User: The target is a secreted protein from Legionellaceae: MKKWMVLAASLMMSNIHAEQSWCGYKDYFRIYSASHPGAVITRGYSDQDVMLQILGPHSFEITDSYQCHAGYALVTVGDDQNNWCVLDIKDGPLINHPVVHASCNGLRYVSTQYDGFNTYSYTIYLD

The starting design is an 85-residue minibinder: MNPDERFDVKVQIHESLKEAVKELNEEYGEDYDILDVAVEFQANGATADVGIYRLDDDGNIEIVFEVKATYSKEKDEVTLEVEEA

Modelled complex:
């Protein structure tokens, strides 16, 4: 095989960012709504700088990336009565805690609270 | 917009911003990153005003570019306006 094939393989390897999470930590999230207990996670997405894993109807985790860049994850929480939020969660280094922005109908984003003792664990309150 | 439409718009805006930062980093040989992205929805689309930053020698955030992202529902596309801060 010629030198070009080796170079192409090297270039492809240099574009693999998400394979390292070494600046990043696992951040654990729980969704809590006393007013709308039927609201559950229905959709998720993450960019290539973080890894989103839905763990249950009210919980997920975000694993930060190698590049020490913040990434974003999107999570939709909703019920069968058209109450919902699309949550935009930015997580990464230089952020004291994850930043959450919400676009909602019928629900309201209240706050994100750190609730771990020796872990990166957070509760997102919706009302 | 319904929640799936808002979700998809947020994805498009974030991915467009990530692509722009990647292009800026390649052009300037830098390691820029995106600040907080807050998407505001309107009837005909969405907007976000975003800072692109680097870390200075003391580890402090320095805004290098300001970006205005606009999603048009009519065209189903994102436009970015990038200016040096």
């Amino acid at each position: 095989m010629k030198k070009w094939m080796v170079l192409a393989a090297s270039l492809m390897m240099s574009n693999i960012h998400a394979e390292q999470s070494w600046c990043g930590y696992k951040d654990y999230f729980r969704i809590y709504s006393a007013s709308h207990p039927g609201a559950v996670i229905t959709r998720g997405y993450s960019d290539q700088d973080v890894m989103l894993q839905i763990l249950g109807p009210h919980s997920f985790e975000i694993t930060d990336s190698y590049q020490c860049h913040a990434g974003y994850a999107l999570v939709t929480v909703g019920d069968d009565q058209n109450n919902w939020c699309v949550l935009d969660i930015k997580d990464g280094p230089l952020i004291n805690h994850p930043v959450v922005h919400a676009s909602c109908n019928g629900l309201r984003y209240v706050s994100t609270q750190y609730d771990g003792f020796n872990t990166y664990s957070y509760t997102i309150y919706l009302d | 917009m319904n929640p799936d439409e808002r979700f998809d718009v947020k994805v498009q805006i974030h991915e467009s911003l990530k692509e722009a930062v990647k292009e800026l980093n390649e052009e300037y040989g830098e390691d820029y990153d995106i600040l907080d992205v807050a998407v505001e929805f309107q009837a005909n689309g969405a907007t976000a005003d975003v800072g692109i930053y680097r870390l200075d020698d003391d580890g402090n955030i320095e805004i290098v570019f300001e970006v205005k992202a606009t999603y048009s529902k009519e065209k189903d596309e994102v436009t970015l306006e990038v200016e040096e801060a």

How does it sit?

Reply: Its first helix lies across the target's strands. Binder Phe7 rests on a patch around target Tyr45, Leu74 and Val86, flanked by salt bridges from binder Asp4 and Asp8 to target Arg43, and from binder Lys18 to target Asp47 and Asp49. A binder loop reaches target His69, Lys90 and His101. All structures and effects described here are computed predictions, not measurements.

User: What does V11I do in that helix?

Reply: It is predicted to improve binding, and this design becomes the incumbent, the base for further substitutions. Isoleucine keeps valine's contact with target Tyr45 and also reaches Leu74, so its extra carbon probably fills the hydrophobic patch better.

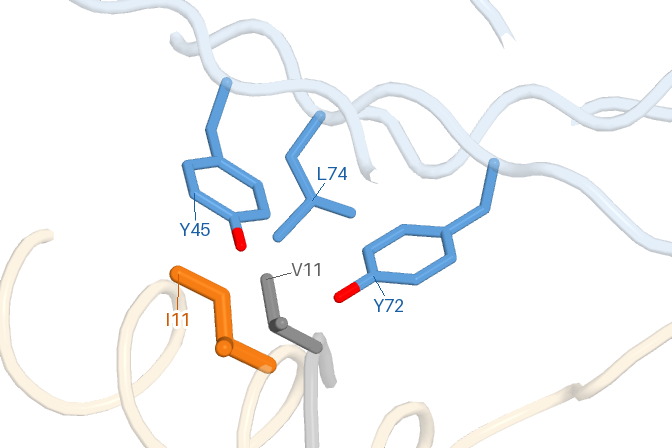
V11I beside target Tyr45, Tyr72 and Leu74, with the old side chain gray, the new one orange and target residues blue. Throughout, dashed lines are the polar contacts of just the one model drawn; some don't hold up in repeat predictions, and the text doesn't count them.

User: And D33E, in the loop?

Reply: Predicted affinity is essentially unchanged, so the incumbent stays. The longer side chain gives up a hydrogen bond to the backbone of target Ala70 and only grazes His69, suggesting that bond matters little.

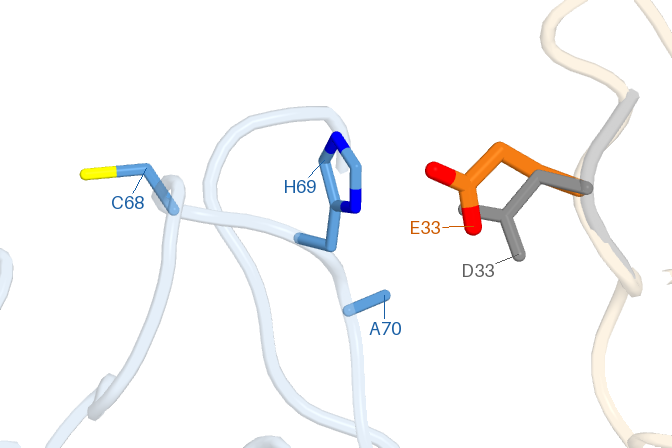
D33E near target His69 and Ala70.

User: What about D8Y, A38I, F41I and I61F together?

Reply: The design underperforms badly in silico. Binder position 8 loses its salt bridge to target Arg43, while 38 still meets target His101. In the binder's strands, Ile41 scarcely reaches target Ser103, and position 61 moves from target Pro93 to Leu94. The lost charge pair may matter, but no substitution is isolated.

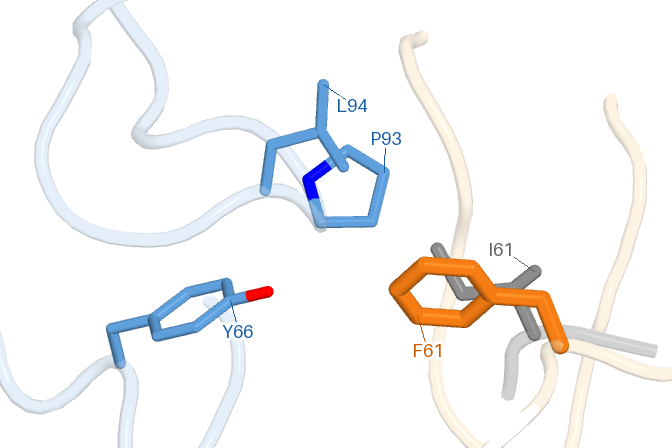
I61F with target Tyr66, Pro93 and Leu94.

User: How do D8P, K10R, D31E and L55I fare?

Reply: They are predicted to impair binding severely, with no reliable placement of the binder. Previously, binder Asp8 paired with target Arg43, Lys10 lay against target Leu74 and Val86, and Asp31 bonded to target His69; Leu55 had no lasting contact. Proline may disrupt the helix, though any of the four could contribute.

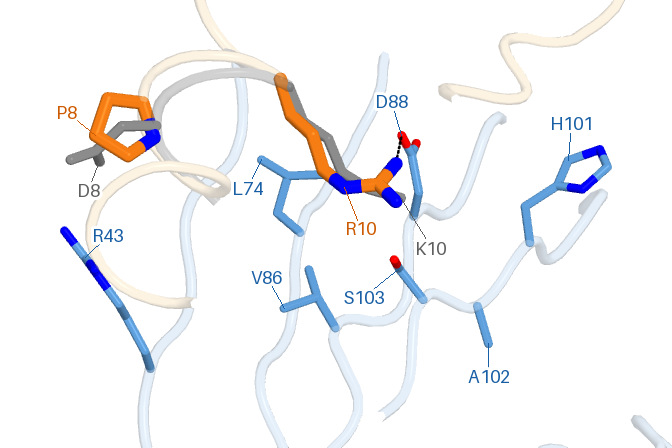
K10R and D8P with target Arg43, Leu74, Val86 and Asp88.

User: And D4W, F7W, H14Y and Y53V?

Reply: The predicted effect is strongly negative, and the new contacts are too uncertain to read. The design removes binder Asp4's charge beside target Arg43, enlarges two rings on the binding helix, and shortens the residue touching target Pro93. Crowding is one possible cause.

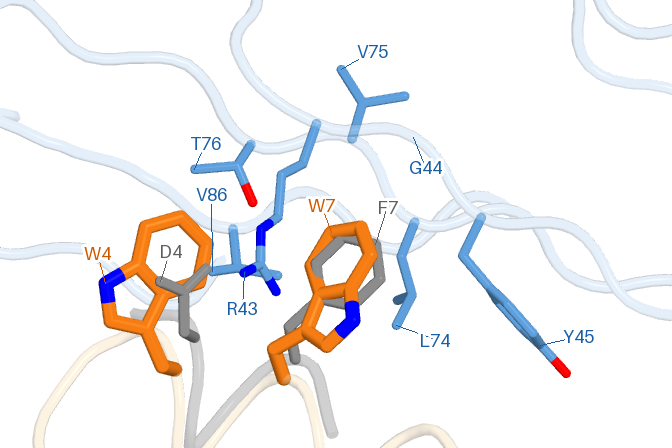
F7W and D4W with target Arg43, Tyr45, Leu74 and Val86.

User: What happens with D4Q, I34F, A38Y and G59S?

Reply: Predicted affinity decreases sharply, again without a trustworthy pose. Glutamine cannot keep the salt bridge to target Arg43, and aromatic rings may fit poorly where the loop meets target Lys90 and His101. Binder Gly59 has no consistent contact to lose. The individual effects remain unresolved.

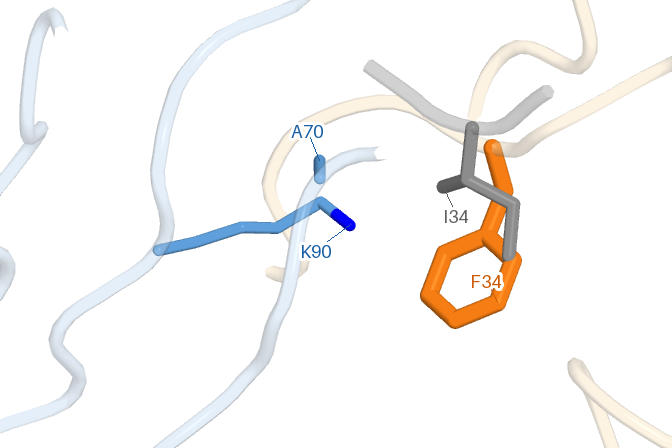
I34F beside target Ala70 and Lys90.

User: What about D4F, E15R, K18T and D33E?

Reply: They are predicted to destabilize the complex greatly, leaving its arrangement uncertain. The charges pairing with target Arg43, Asp47 and Asp49 disappear, as does the glutamate bonded to target Tyr72. Since D33E alone is neutral, the helix substitutions are likelier causes.

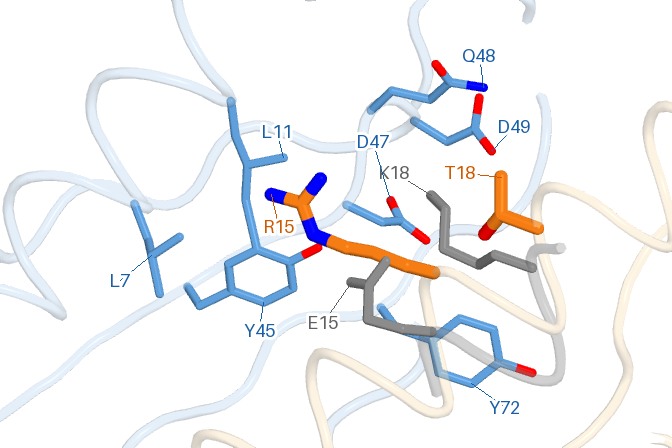
E15R and K18T with target Asp47, Asp49 and Tyr72.

User: And P3A, E30D, A38D and K75T?

Reply: This design outperforms the incumbent in silico, and all four carry forward. Binder Ala3 still touches target Trp84 and Asp38 still touches target His101, while loop positions 30 and 75 stay off the interface. The pose shifts, and binder Lys10 gains a salt bridge to target Asp88. Alanine may suit the helix, or aspartate the neighboring histidine, but neither can be credited alone.

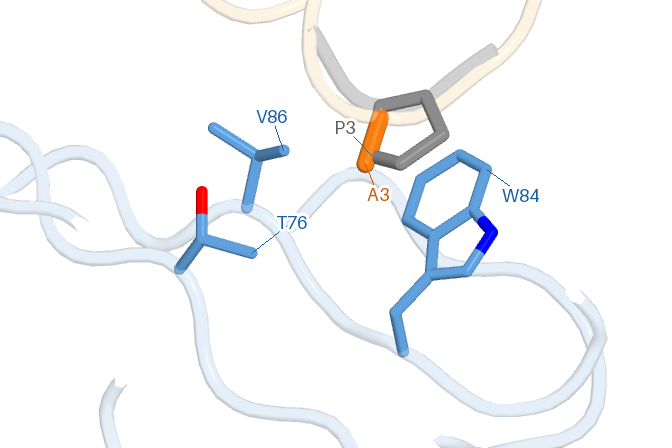
P3A near target Thr76, Trp84 and Val86.

User: What does E15V do by itself?

Reply: It is predicted to impair binding greatly. On the helix, glutamate hydrogen-bonds to target Tyr72 and lies against it; valine instead touches target Tyr45, and the binder adopts a different pose. A long polar side chain seems useful here despite the like charge of nearby target Asp47, and valine is also a poorer helix former.

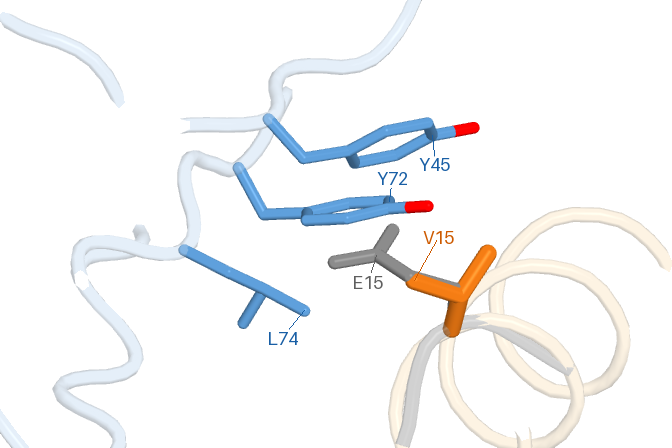
E15V with target Tyr45, Tyr72 and Leu74, the old binder overlaid on the new pose.

User: How about R6I, I11V, H14Q and D38N?

Reply: The predicted effect is neutral, and none is kept. Binder Ile6 trades a hydrogen bond to target Ser103 for contact with Val86. Binder Val11 loses target Leu74, Gln14 loses target Asp88, and Asn38 stays on target His101. Gains and losses may cancel.

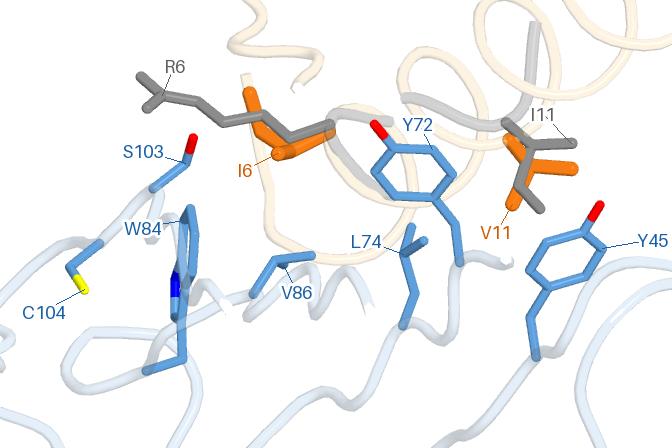
R6I and I11V with target Tyr45, Leu74, Trp84 and Val86.

User: And F7S, I11L, D33E and Y53F?

Reply: Predicted affinity decreases. Binder Ser7 retains only target Val86 from phenylalanine's broad footprint, and Leu11 exchanges target Leu74 for Tyr72. Binder Glu33 bonds to target His69 instead of Ala70, while Phe53 leaves target Pro93. Losing the ring at position 7 is a plausible cause, though not isolated here.

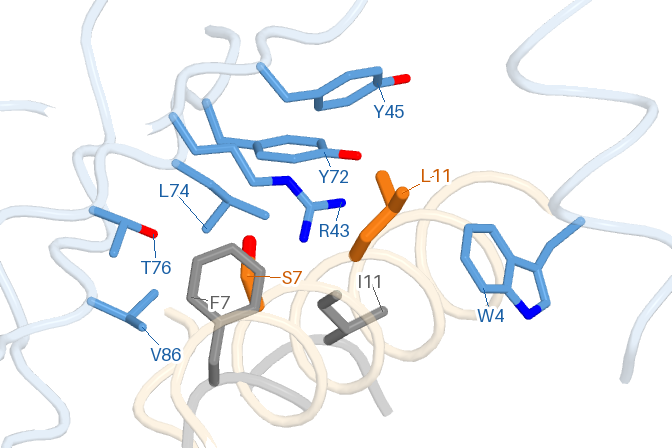
F7S and I11L with target Arg43, Tyr45, Tyr72, Leu74 and Val86.

User: What about H14L, on the helix?

Reply: It performs about like the incumbent in silico and is not retained. Leucine stays against target Tyr72 but cannot hydrogen-bond to Asp88. New bonds elsewhere, to target Tyr45 and Ala70, may compensate as the binder shifts.

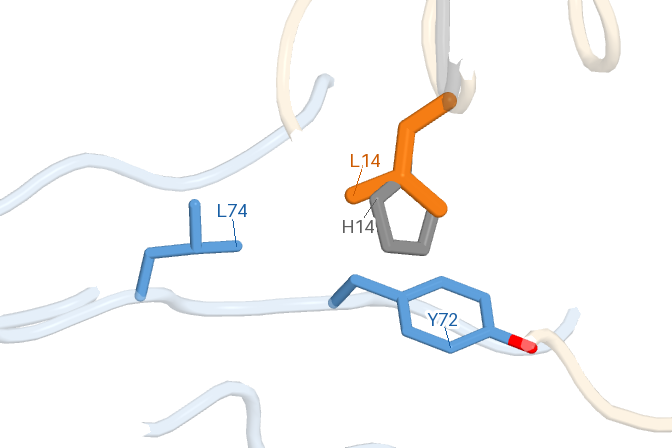
H14L with target Tyr72 and Leu74, the old binder overlaid on the new pose.

User: And F7L alone?

Reply: It is predicted to destabilize the complex. Leucine keeps target Arg43, Leu74 and Val86 but misses Gly44, Tyr45 and Val75. As with serine, the smaller footprint suggests this patch favors phenylalanine's broad, flat ring.

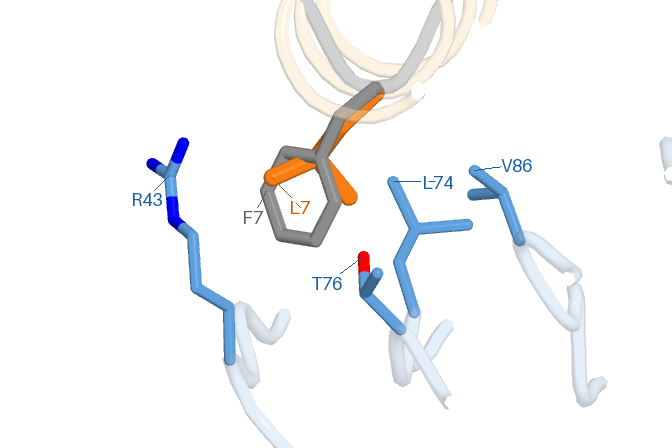
F7L with target Arg43, Leu74 and Val86, the old binder overlaid on the new pose.

User: What does the neighboring R6K do?

Reply: Predicted binding holds level, so arginine stays. Lysine preserves the contact with target Trp84 but drops the hydrogen bond to target Ser103, which binder Lys10 picks up.

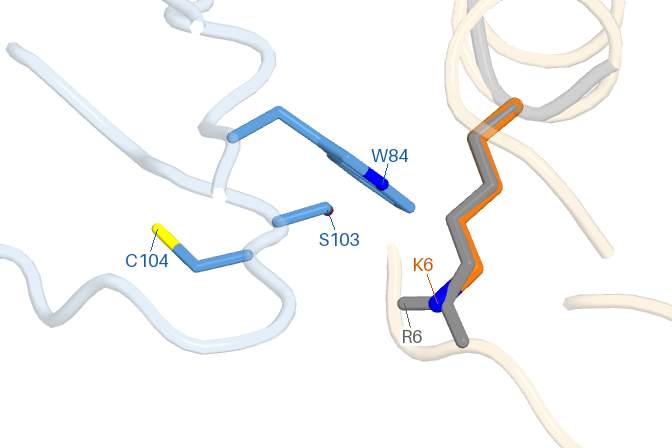
R6K beside target Trp84 and Ser103.

User: How does V37W fare in the loop?

Reply: It makes no appreciable predicted difference and is set aside. Valine only brushes the target, whereas tryptophan lies against target Tyr72 and Lys90. Meanwhile binder His14 moves from target Asp88 to Asp47, so the added bulk seems to rearrange the interface without net benefit.

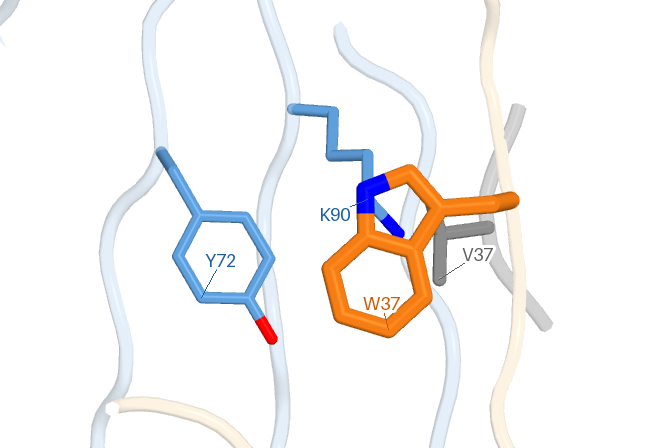
V37W with target Tyr72 and Lys90.

User: And I61V, in the third strand?

Reply: The design roughly ties in silico, leaving the incumbent in place. Valine meets target Leu94 more fully than isoleucine does, but packing elsewhere on target Tyr72 and Ala70 fades.

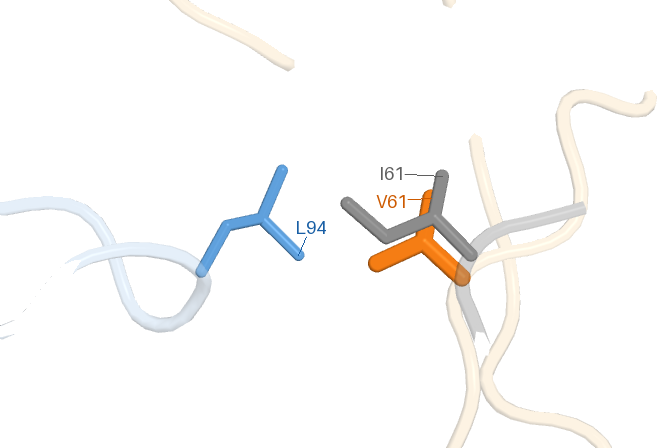
I61V beside target Leu94.

User: What does D33E do on the present incumbent?

Reply: Its predicted effect is again neutral, and aspartate remains. The hydrogen bond moves from the backbone of target Ala70 to His69, suggesting either acid fits.

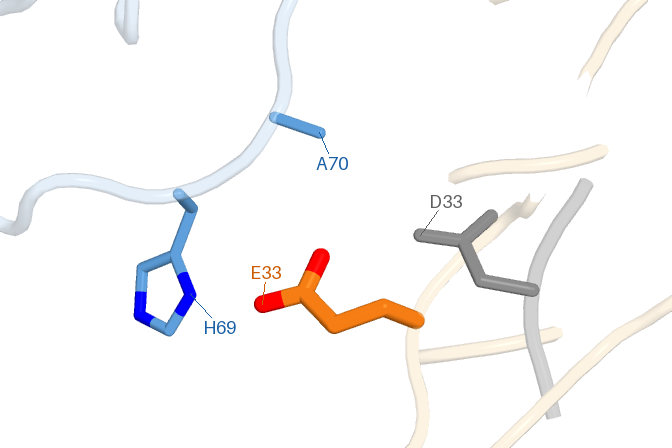
D33E with target His69 and Ala70.

User: What about Y53N, in the second strand?

Reply: Predicted affinity increases, making this the incumbent. Tyrosine rests on target Pro93, while asparagine has no persistent contact. As the pose shifts, binder Leu35 reaches target Ile95, Asp36 reaches target Val99, and Lys10 replaces Arg6 in bonding to target Ser103. Removing the ring may let the loop settle, but asparagine's own contacts do not explain the gain.

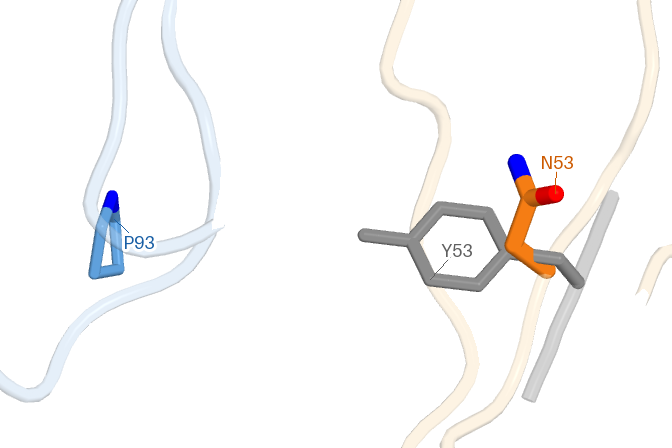
Y53N near target Pro93.

User: Which design comes out best overall?

Reply: That one, carrying P3A, V11I, E30D, A38D, Y53N and K75T. It far outperforms the starting design in silico, and its interface is confidently predicted. Its sequence is: MNADERFDVKIQIHESLKEAVKELNEEYGDDYDILDVDVEFQANGATADVGINRLDDDGNIEIVFEVKATYSKETDEVTLEVEEA

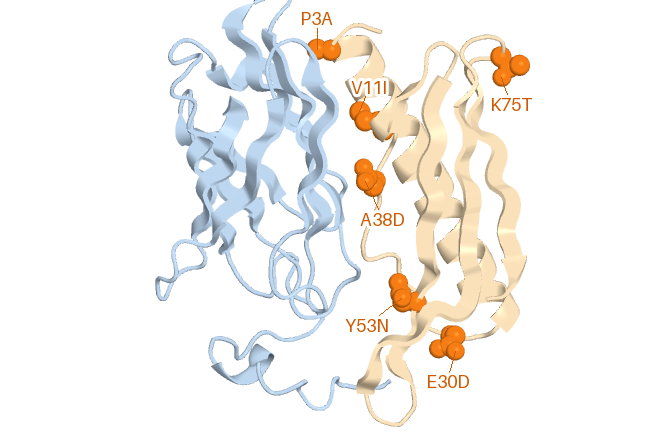
The final complex, with the target pale blue, the binder pale orange and side chains that differ from the start as orange spheres.

User: So what does this target want from a binder?

Reply: The predictions favor a helix with a hydrophobic center: phenylalanine at 7 and isoleucine at 11, together covering target Tyr45, Leu74 and Val86. Around it, the best design keeps acids at 4 and 8 for target Arg43, lysine at 10 for target Asp88, glutamate at 15 for target Tyr72, and lysine at 18 for target Asp47 and Asp49. Support for those salt bridges comes only from combined substitutions.

The binder's loop follows target His69, Lys90 and His101, and asparagine is favored over tyrosine at strand position 53. Binder positions 6, 14, 33, 37 and 61 tolerate some variation. The predictions argue against shrinking binder Phe7, placing valine at 15, or combining substitutions that strip the helix's salt bridges.